The surface covered by this nanobody was formed mainly by two loops of a C2 domain-containing protein from Selaginella moellendorffii, with exposed hydrophobic side chains set among charged ones. All structures and binding outcomes here were predicted by modelling, not measured.

Target sequence: MVKGALEVHLRGATGIKNTDFLKKCDPYAILTCWRQSFQSTTAKRQGSNPIWNQKFLFVVEDGVSELFIKLYDEDRFTGDDFIGSAKVPLNRVLSELDHPLASYNVIRPSGKVKGEVMVALKFTPKVRRHYRGSHSF

Starting nanobody: QVQLQESGGGLVQAGGSLRLSCAASGSNFENYRVGWYRQAPGKEREFVAAIRANGNPGYRDSVKGRFTISRDNAKNTVYLQMNSLKPEDTAVYYCAARYEYSDSDRIYWGQGTQVTVSS

Co-folded model of the target and the binder:
């Protein structure tokens, strides 16, 4: 069942791994909430400190508690490199409706922290109509 | 740590062939991604080809079908076979390597080898 709509503002990331030899890498993000996924634009040549400033709208269903963000370096020649992933808990924004810009650790395949992603969240609950009973009178 | 030395450059006529070698000293070279980059006078250094530790190659569009990258891990060497050379392939060619499985951003560069293609 639908609980409402979650707006995710993906501001950017800092200190993430640079996977390019010659120049700053070209990071992009894939954001997943349950069964929905969206891809950000590619931050061409922005390297370890990309800025996206993009908003994504998710439909939140009962039981959904996390947003996952995977970061990749776009490389059309040898295939994209996985940079790392972050988990964004939704428990606070689902109850408080707004969560200000915060940083979330980016976890490398090794399990070590390398960098952080910056996200702000806004939740708009589904409005439920309530009818007064027909016995009013 | 890795040290890289390019070789095999020279002067060749258009349509000719050269094979560049990138010889590495140091341990675990088989676990490095290795790339070739080139720089012509007055231009930015550009990607040519790369080979991952697992052997997967990739190429700049303008060299696909003419250049082949390969590796011989027993000799700690990566090769760039350049066929059907054109005057626009003239540049200094650099070898670069990065460890595939580390969180380090360290990149090792060679000193370069000159390739000159005459018409």
């Amino acid at each position: 069942m639908v609980k409402g709509a979650l707006e995710v503002h993906l501001r950017g990331a800092t200190g993430i791994k640079n996977t390019d030899f010659l120049k700053k890498c070209d990071p992009y993000a894939i954001l997943t909430c349950w069964r929905q996924s969206f891809q950000s634009t590619t931050a061409k040549r922005q390297g370890s400190n990309p800025i996206w400033n993009q908003k994504f709208l998710f439909v939140v269903e009962d039981g959904v508690s996390e947003l996952f963000i995977k970061l990749y370096d776009e490389d059309r020649f040898t295939g994209d490199d996985f940079i790392g992933s972050a988990k964004v808990p939704l428990n606070r924004v689902l109850s408080e409706l707004d969560h200000p810009l915060a940083s979330y650790n980016v976890i490398r395949p090794s399990g070590k922290v390398k960098g952080e992603v910056m996200v702000a969240l806004k939740f708009t609950p589904k409005v439920r109509r309530h009818y007064r009973g027909s016995h009013s009178f | 740590q890795v040290q890289l030395q390019e070789s095999g450059g020279g002067l060749v006529q258009a349509g000719g062939s050269l094979r560049l070698s990138c010889a590495a000293s140091g341990s675990n070279f088989e676990n490095y991604r290795v790339g070739w980059y080139r720089q012509a006078p007055g231009k930015e250094r550009e990607f040519v080809a790369a080979i991952r530790a697992n052997g997967n190659p990739g190429y700049r569009d303008s060299v696909k079908g003419r250049f082949t990258i390969s590796r011989d891990n027993a000799k700690n060497t990566v090769y760039l076979q350049m066929n059907s050379l054109k005057p626009e392939d003239t540049a200094v060619y650099y070898c670069a390597a990065r460890y595939e499985y580390s969180d380090s951003d360290r990149i090792y560069w060679g000193q370069g080898t000159q390739v000159t293609v005459s018409s």

Numbering is sequential along each chain rather than by an antibody scheme. At the start, target Phe21 and Leu22 lay against the binder's framework and CDR3. Target Asp81 paired with arginines from CDR1 and CDR2, while target Lys17 and Arg108 met acidic CDR3 residues. This design was the first lead.

## Variant 1

A50F+R98Y+I107Y introduced three aromatic rings. Binder Ala50 had grazed target Thr78, Arg98 had contacted target Thr19 and Phe21, and Ile107 had also rested on Phe21. The variant ranked lower than the starting design and gave no reliable pose. Crowding was one possible cause.

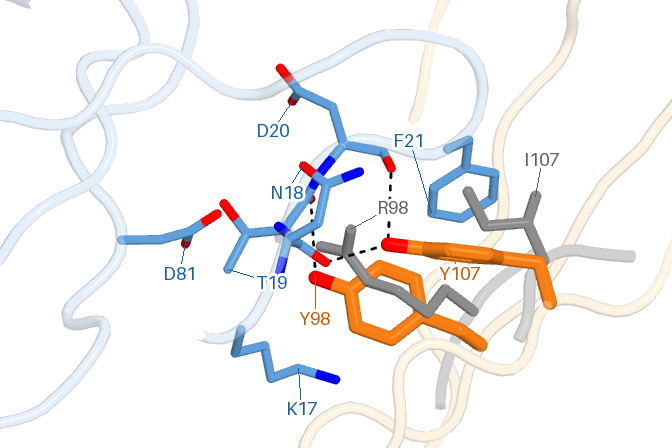
R98Y and I107Y near target Thr19 and Phe21, with old side chains gray, new ones orange and target residues blue. Only one of the repeated predictions is pictured each time, with dashes for its possible hydrogen bonds; the text goes by what most predictions agree on, which may be fewer bonds.

## Variant 2

In G58S+R98N+D105G, the binder gave up a glycine near target Phe77, the arginine on target Thr19 and Phe21, and an aspartate paired with target Lys17. It scored below the starting design. Without a dependable pose, the loss of those side-chain contacts was only a plausible explanation.

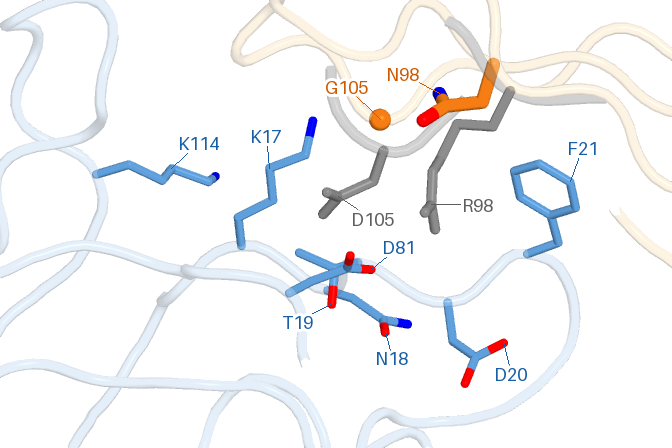
R98N and D105G beside target Lys17, Thr19 and Phe21.

## Variant 3

R33K+I107V shortened two binder residues that touched target Phe21; Arg33, in CDR1, had also formed a salt bridge with target Asp81. This variant ranked higher and became the current lead. Both new residues still touched Phe21, and Lys33 bridged target Asp75 and Asp81 while hydrogen-bonding to Thr78. Its compact charged group probably suited this acidic spot, although Val107 may have contributed.

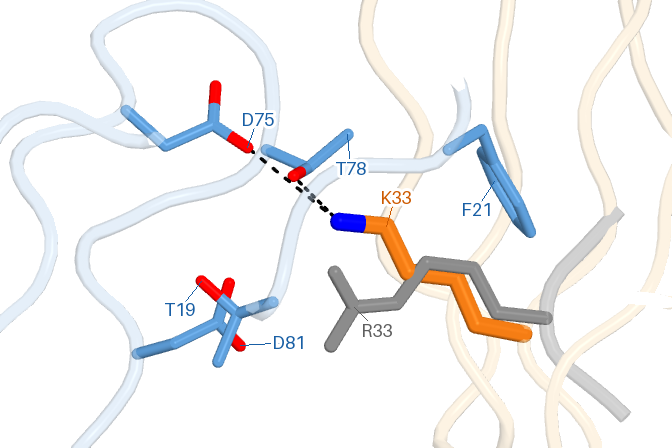
R33K among target Phe21, Asp75, Thr78 and Asp81.

## Variant 4

R52K+R98F replaced two binder arginines. Arg52, in CDR2, had engaged target Thr78, Gly79 and Asp81, while Arg98 had hydrogen-bonded to the target Thr19 backbone and leaned on Phe21. The pair scored below the current lead. No trustworthy pose emerged to explain why.

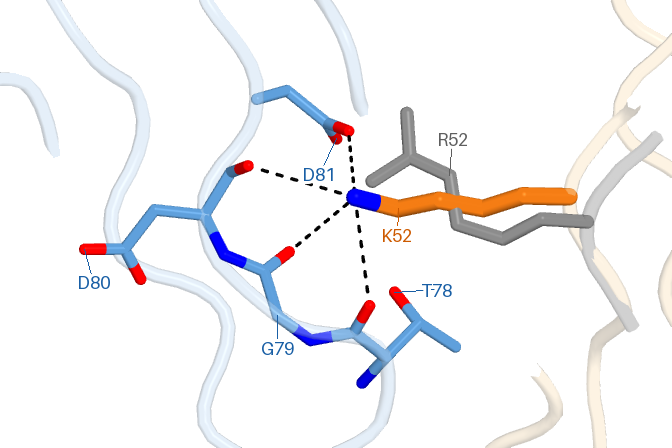
R52K beside target Thr78, Gly79 and Asp81.

## Variant 5

K33A+Y101D+S102Y altered the binder lysine between target Asp75 and Asp81, a tyrosine skimming target Arg108, and a serine with backbone hydrogen bonds to target Lys17 and Arg108. The result ranked far lower and could not be placed confidently. Removing two salt bridges was a likely cost, inseparable from the CDR3 changes.

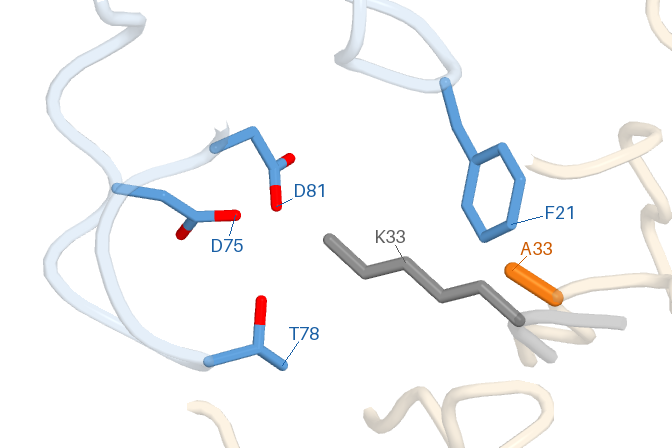
K33A near target Asp75 and Asp81.

## Variant 6

K33R+R52K+S104D changed both binder partners of target Asp81, along with a serine whose backbone bonded to target Lys17. It scored below the current lead. Lys52 and Asp104 preserved their predecessors' contacts, but Arg33 missed target Asp75 and Thr78, suggesting that positive charge alone was insufficient there.

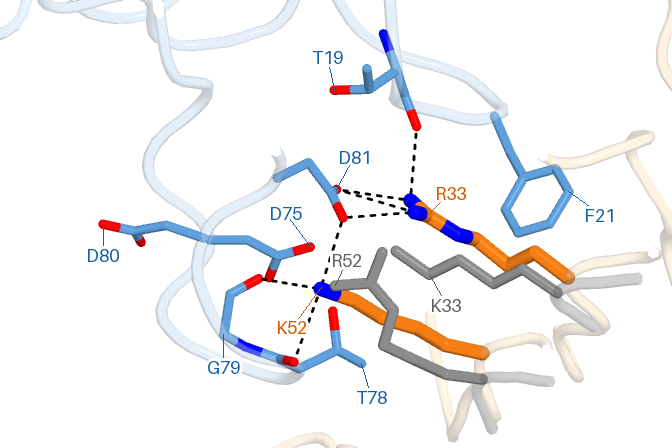
R52K and K33R around target Asp75, Thr78 and Asp81.

## Variant 7

R52K+Y99D replaced the binder arginine on target Thr78, Gly79 and Asp81, and a CDR3 tyrosine with no steady contact. Scoring above the current lead, it took over that role. Lys52 kept the salt bridge and hydrogen-bonded to the target backbone from Thr78 to Asp80. The backbones of binder Asp99 and Glu100 gained bonds to target Lys17 and Arg108, respectively, so CDR3 may have settled more closely. Neither substitution was tested alone.

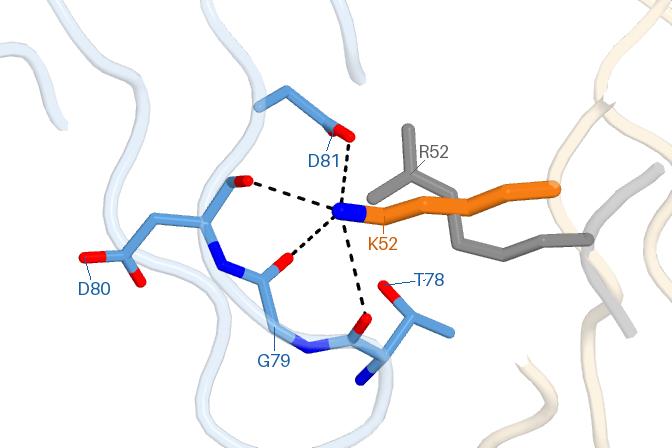
R52K alongside target Thr78, Gly79, Asp80 and Asp81.

## Variant 8

E30S+P57A+R98F changed two binder residues with little or no contact, plus Arg98, which had bonded to the target backbone from Asn18 to Asp20 but sat near the like charge of Lys17. The variant ranked higher and was carried forward.

Phe98 lay against target Thr19, Asp20 and Phe21, while binder Ala50 gained contact with Phe21 and Lys33 regained Thr78. Nonpolar packing without charge repulsion plausibly outweighed the lost hydrogen bonds. Lys52 and Phe98 had ranked lower together in variant 4, so their value apparently depended on the surrounding sequence.

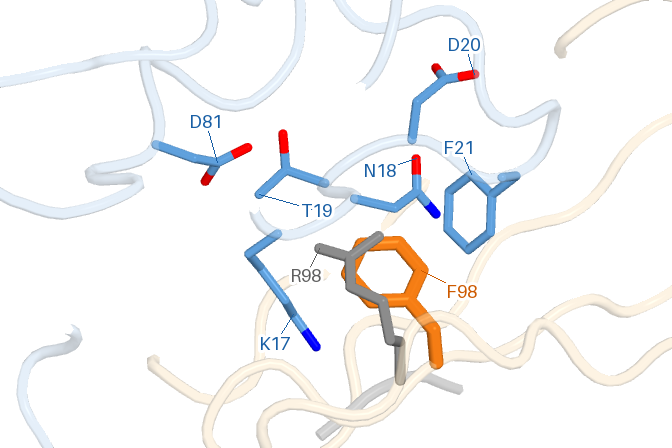
R98F near target Lys17, Thr19, Asp20 and Phe21.

## Variant 9

K33F+A50Y put rings at two binder positions touching target Phe21, with Lys33 also pairing with target Asp75 and Asp81. This scored far below the current lead, and its pose was uncertain. The rings may have crowded the site while depriving the aspartates of a partner.

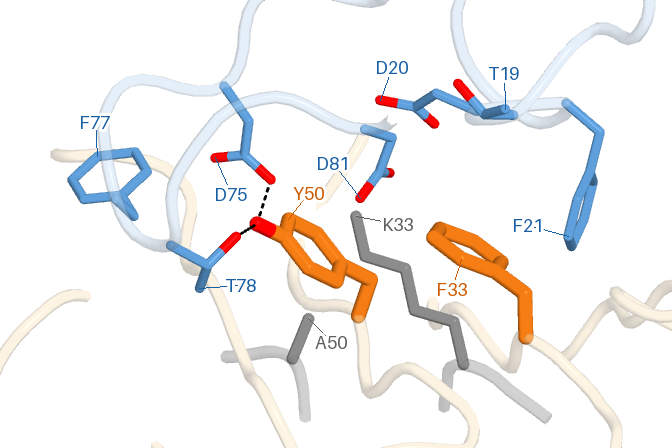
K33F and A50Y around target Phe21, Asp75 and Asp81.

## Variant 10

D103K+D105S removed two CDR3 acids that had paired with target Arg108 and Lys114, respectively. It ranked far lower. Binder Lys103 touched target Lys114 and Ser105 kept a bond to the target Asn18 backbone, but both salt bridges disappeared. This basic patch probably favored negative partners.

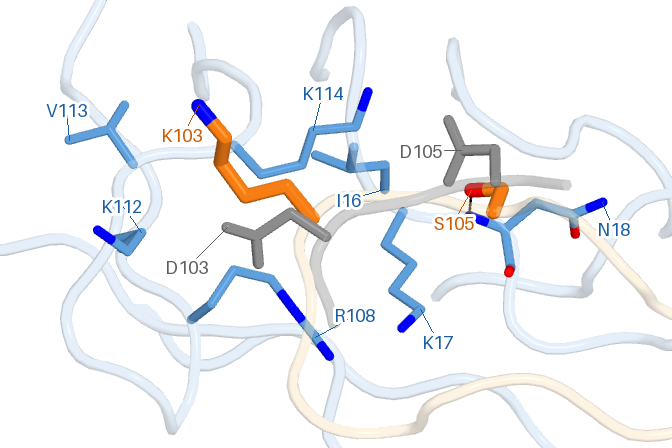
D103K and D105S near target Asn18, Arg108 and Lys114.

## Variant 11

Before D99S+D105E+V107A, the three binder positions had contacted target Lys17, Asn18 and Lys114, and Phe21 and Lys23, respectively. The variant scored far below the current lead. Ser99 retained its backbone bond, but Glu105 lacked the Lys114 salt bridge and Ala107 made no steady contact. Side-chain length seemed to matter even with charge conserved.

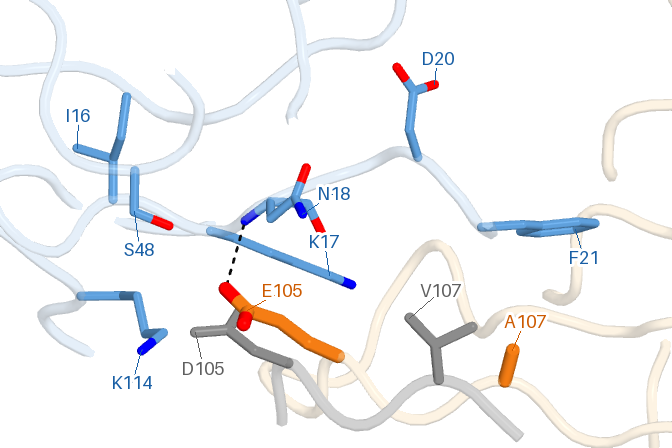
D105E and V107A near target Asn18, Phe21 and Lys114.

## Variant 12

K33R+K52R+F98R restored the original binder arginines in place of two lysines on target Asp81 and the ring against target Thr19 to Phe21. The combination ranked lower. Both Asp81 bridges survived, but Arg33 missed target Asp75 and Arg98 again approached target Lys17, either of which could have hurt.

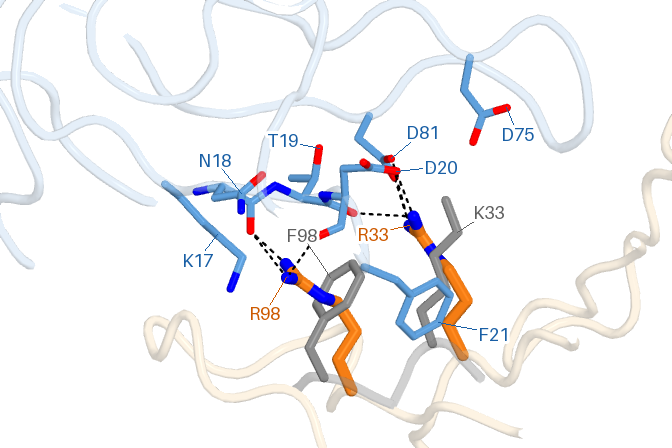
K33R and F98R among target Lys17, Phe21, Asp75 and Asp81.

## Variant 13

K33R+F98R+Y101L replaced the binder's doubly bridging lysine, its ring on target Phe21, and a tyrosine brushing target Arg108. It scored far below the current lead. Arg98 bonded to the target backbone, but Arg33 again lacked target Asp75, Leu101 made no steady contact, and binder Asp99 lost target Lys17. A shift in CDR3 may have compounded the missing bridge.

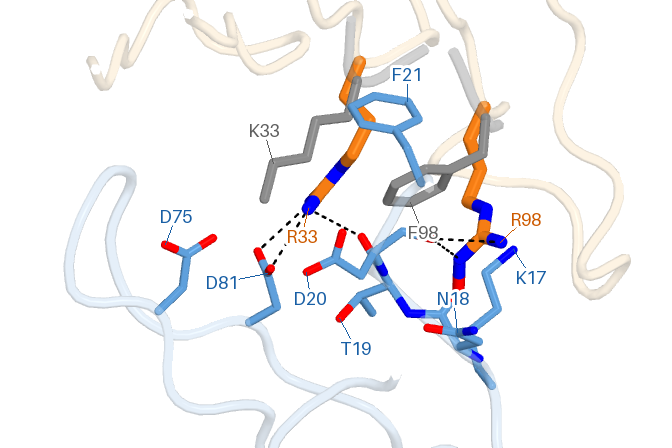
F98R and K33R beside target Asn18, Asp20, Phe21 and Asp75.

## Variant 14

K52R+V107I enlarged the binder lysine on target Thr78 and Asp81 and the valine on target Phe21 and Lys23. The variant ranked far lower. Arg52 added backbone bonds, while Ile107 lost Lys23, binder Lys33 lost Thr78 and Ala50 lost Phe21. Extra bulk may have displaced neighbors, though the contacts hardly explained so large a drop.

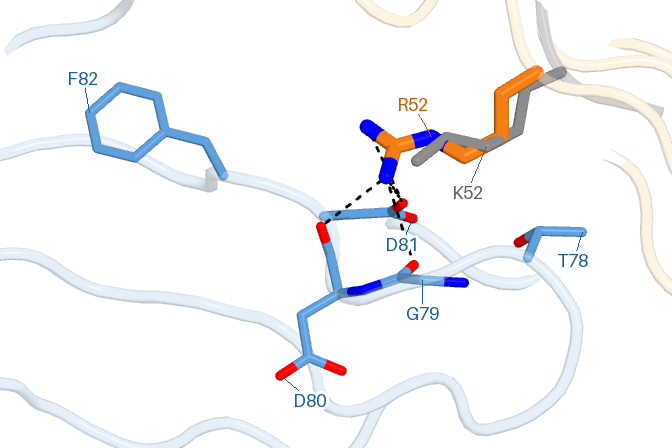
K52R beside target Gly79, Asp80 and Asp81.

## Variant 15

V34Q+D99E changed a CDR1 valine at the fringe of target Phe21 and the binder aspartate whose backbone bonded to target Lys17. It scored far below the current lead. Both positions kept their contacts, leaving the cause unclear, although binder Lys33 and Ala50 again lost packing.

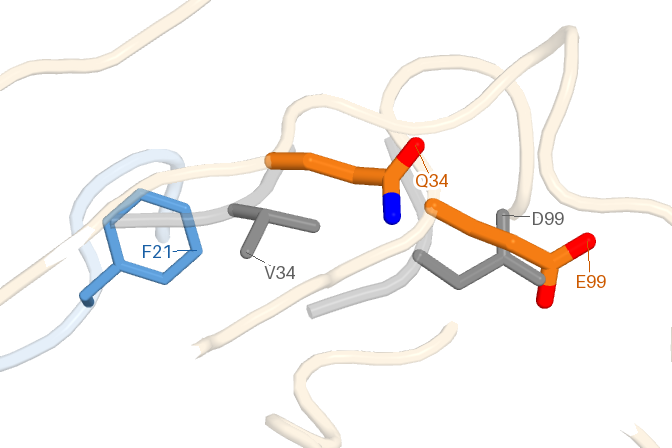
D99E and V34Q with target Phe21.

## Variant 16

F98K+D105T replaced the binder ring on target Thr19 to Phe21 and the aspartate holding target Asn18 and Lys114. This pair ranked far lower. Lys98 bonded to the target backbone, but Thr105 scarcely reached either former partner. Reduced packing and the lost salt bridge probably both counted.

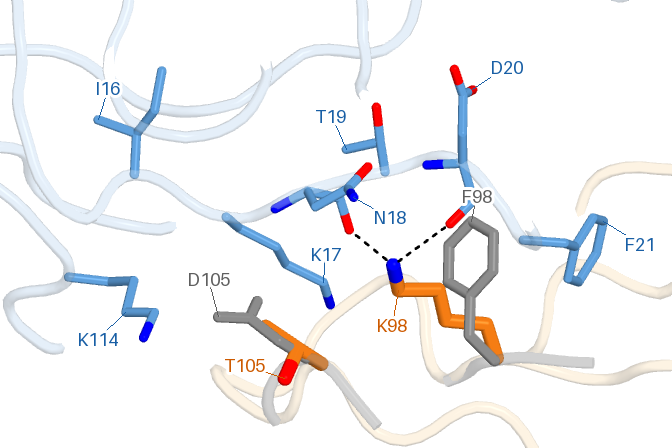
F98K and D105T near target Asn18, Phe21 and Lys114.

## Variant 17

A97M+F98K altered a binder alanine just reaching target Phe21 and the adjacent ring on target Thr19 to Phe21. The variant scored below the current lead. Met97 added no contact, and Lys98 bonded to the target backbone but packed only against Phe21. Those bonds apparently did not replace the broader aromatic contact.

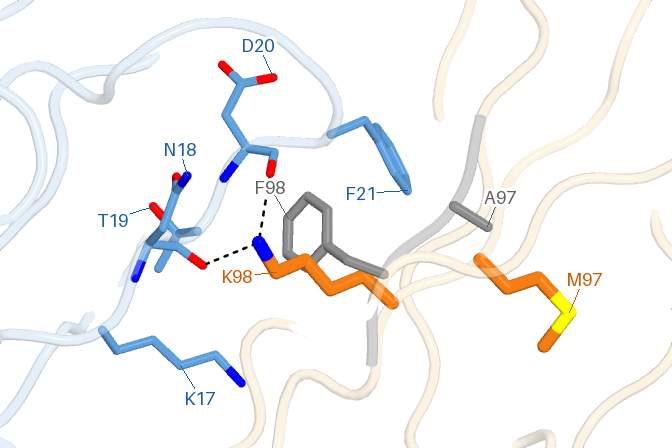
F98K and A97M beside target Thr19, Asp20 and Phe21.

## What the predictions favored

Variant 8 was the best overall and ranked far higher than the start, with a moderately confident predicted interface. It carried E30S+R33K+R52K+P57A+R98F+Y99D+I107V.

Final sequence: QVQLQESGGGLVQAGGSLRLSCAASGSNFSNYKVGWYRQAPGKEREFVAAIKANGNAGYRDSVKGRFTISRDNAKNTVYLQMNSLKPEDTAVYYCAAFDEYSDSDRVYWGQGTQVTVSS

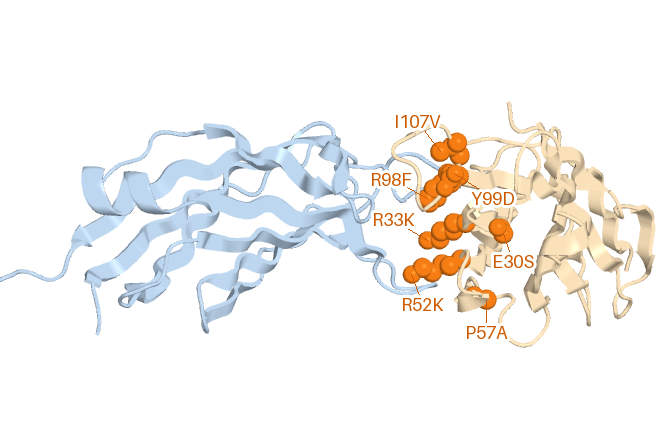
The final complex, with the target pale blue, the binder pale orange and side chains differing from the start as orange spheres.

The predictions favored a hydrophobic cradle for target Phe21, built from binder Tyr37, Ala50, Ala96, Phe98, Val107 and Trp109. Around it, they preferred binder Lys33 between target Asp75 and Asp81, Lys52 on Asp81, and binder Asp103 and Asp105 facing target Arg108 and Lys114. The CDR3 backbone held target Lys17, while framework Phe47 and Asp61 met target Phe77 and Arg76.

Because substitutions came in groups, rules for single positions remained inferences. The models argued against rings at binder position 50, replacing Lys33, removing the CDR3 salt bridges, or returning positive charge to position 98. Even conservative size changes at positions 52, 105 and 107 of the final design appeared only in variants with poorer predicted binding.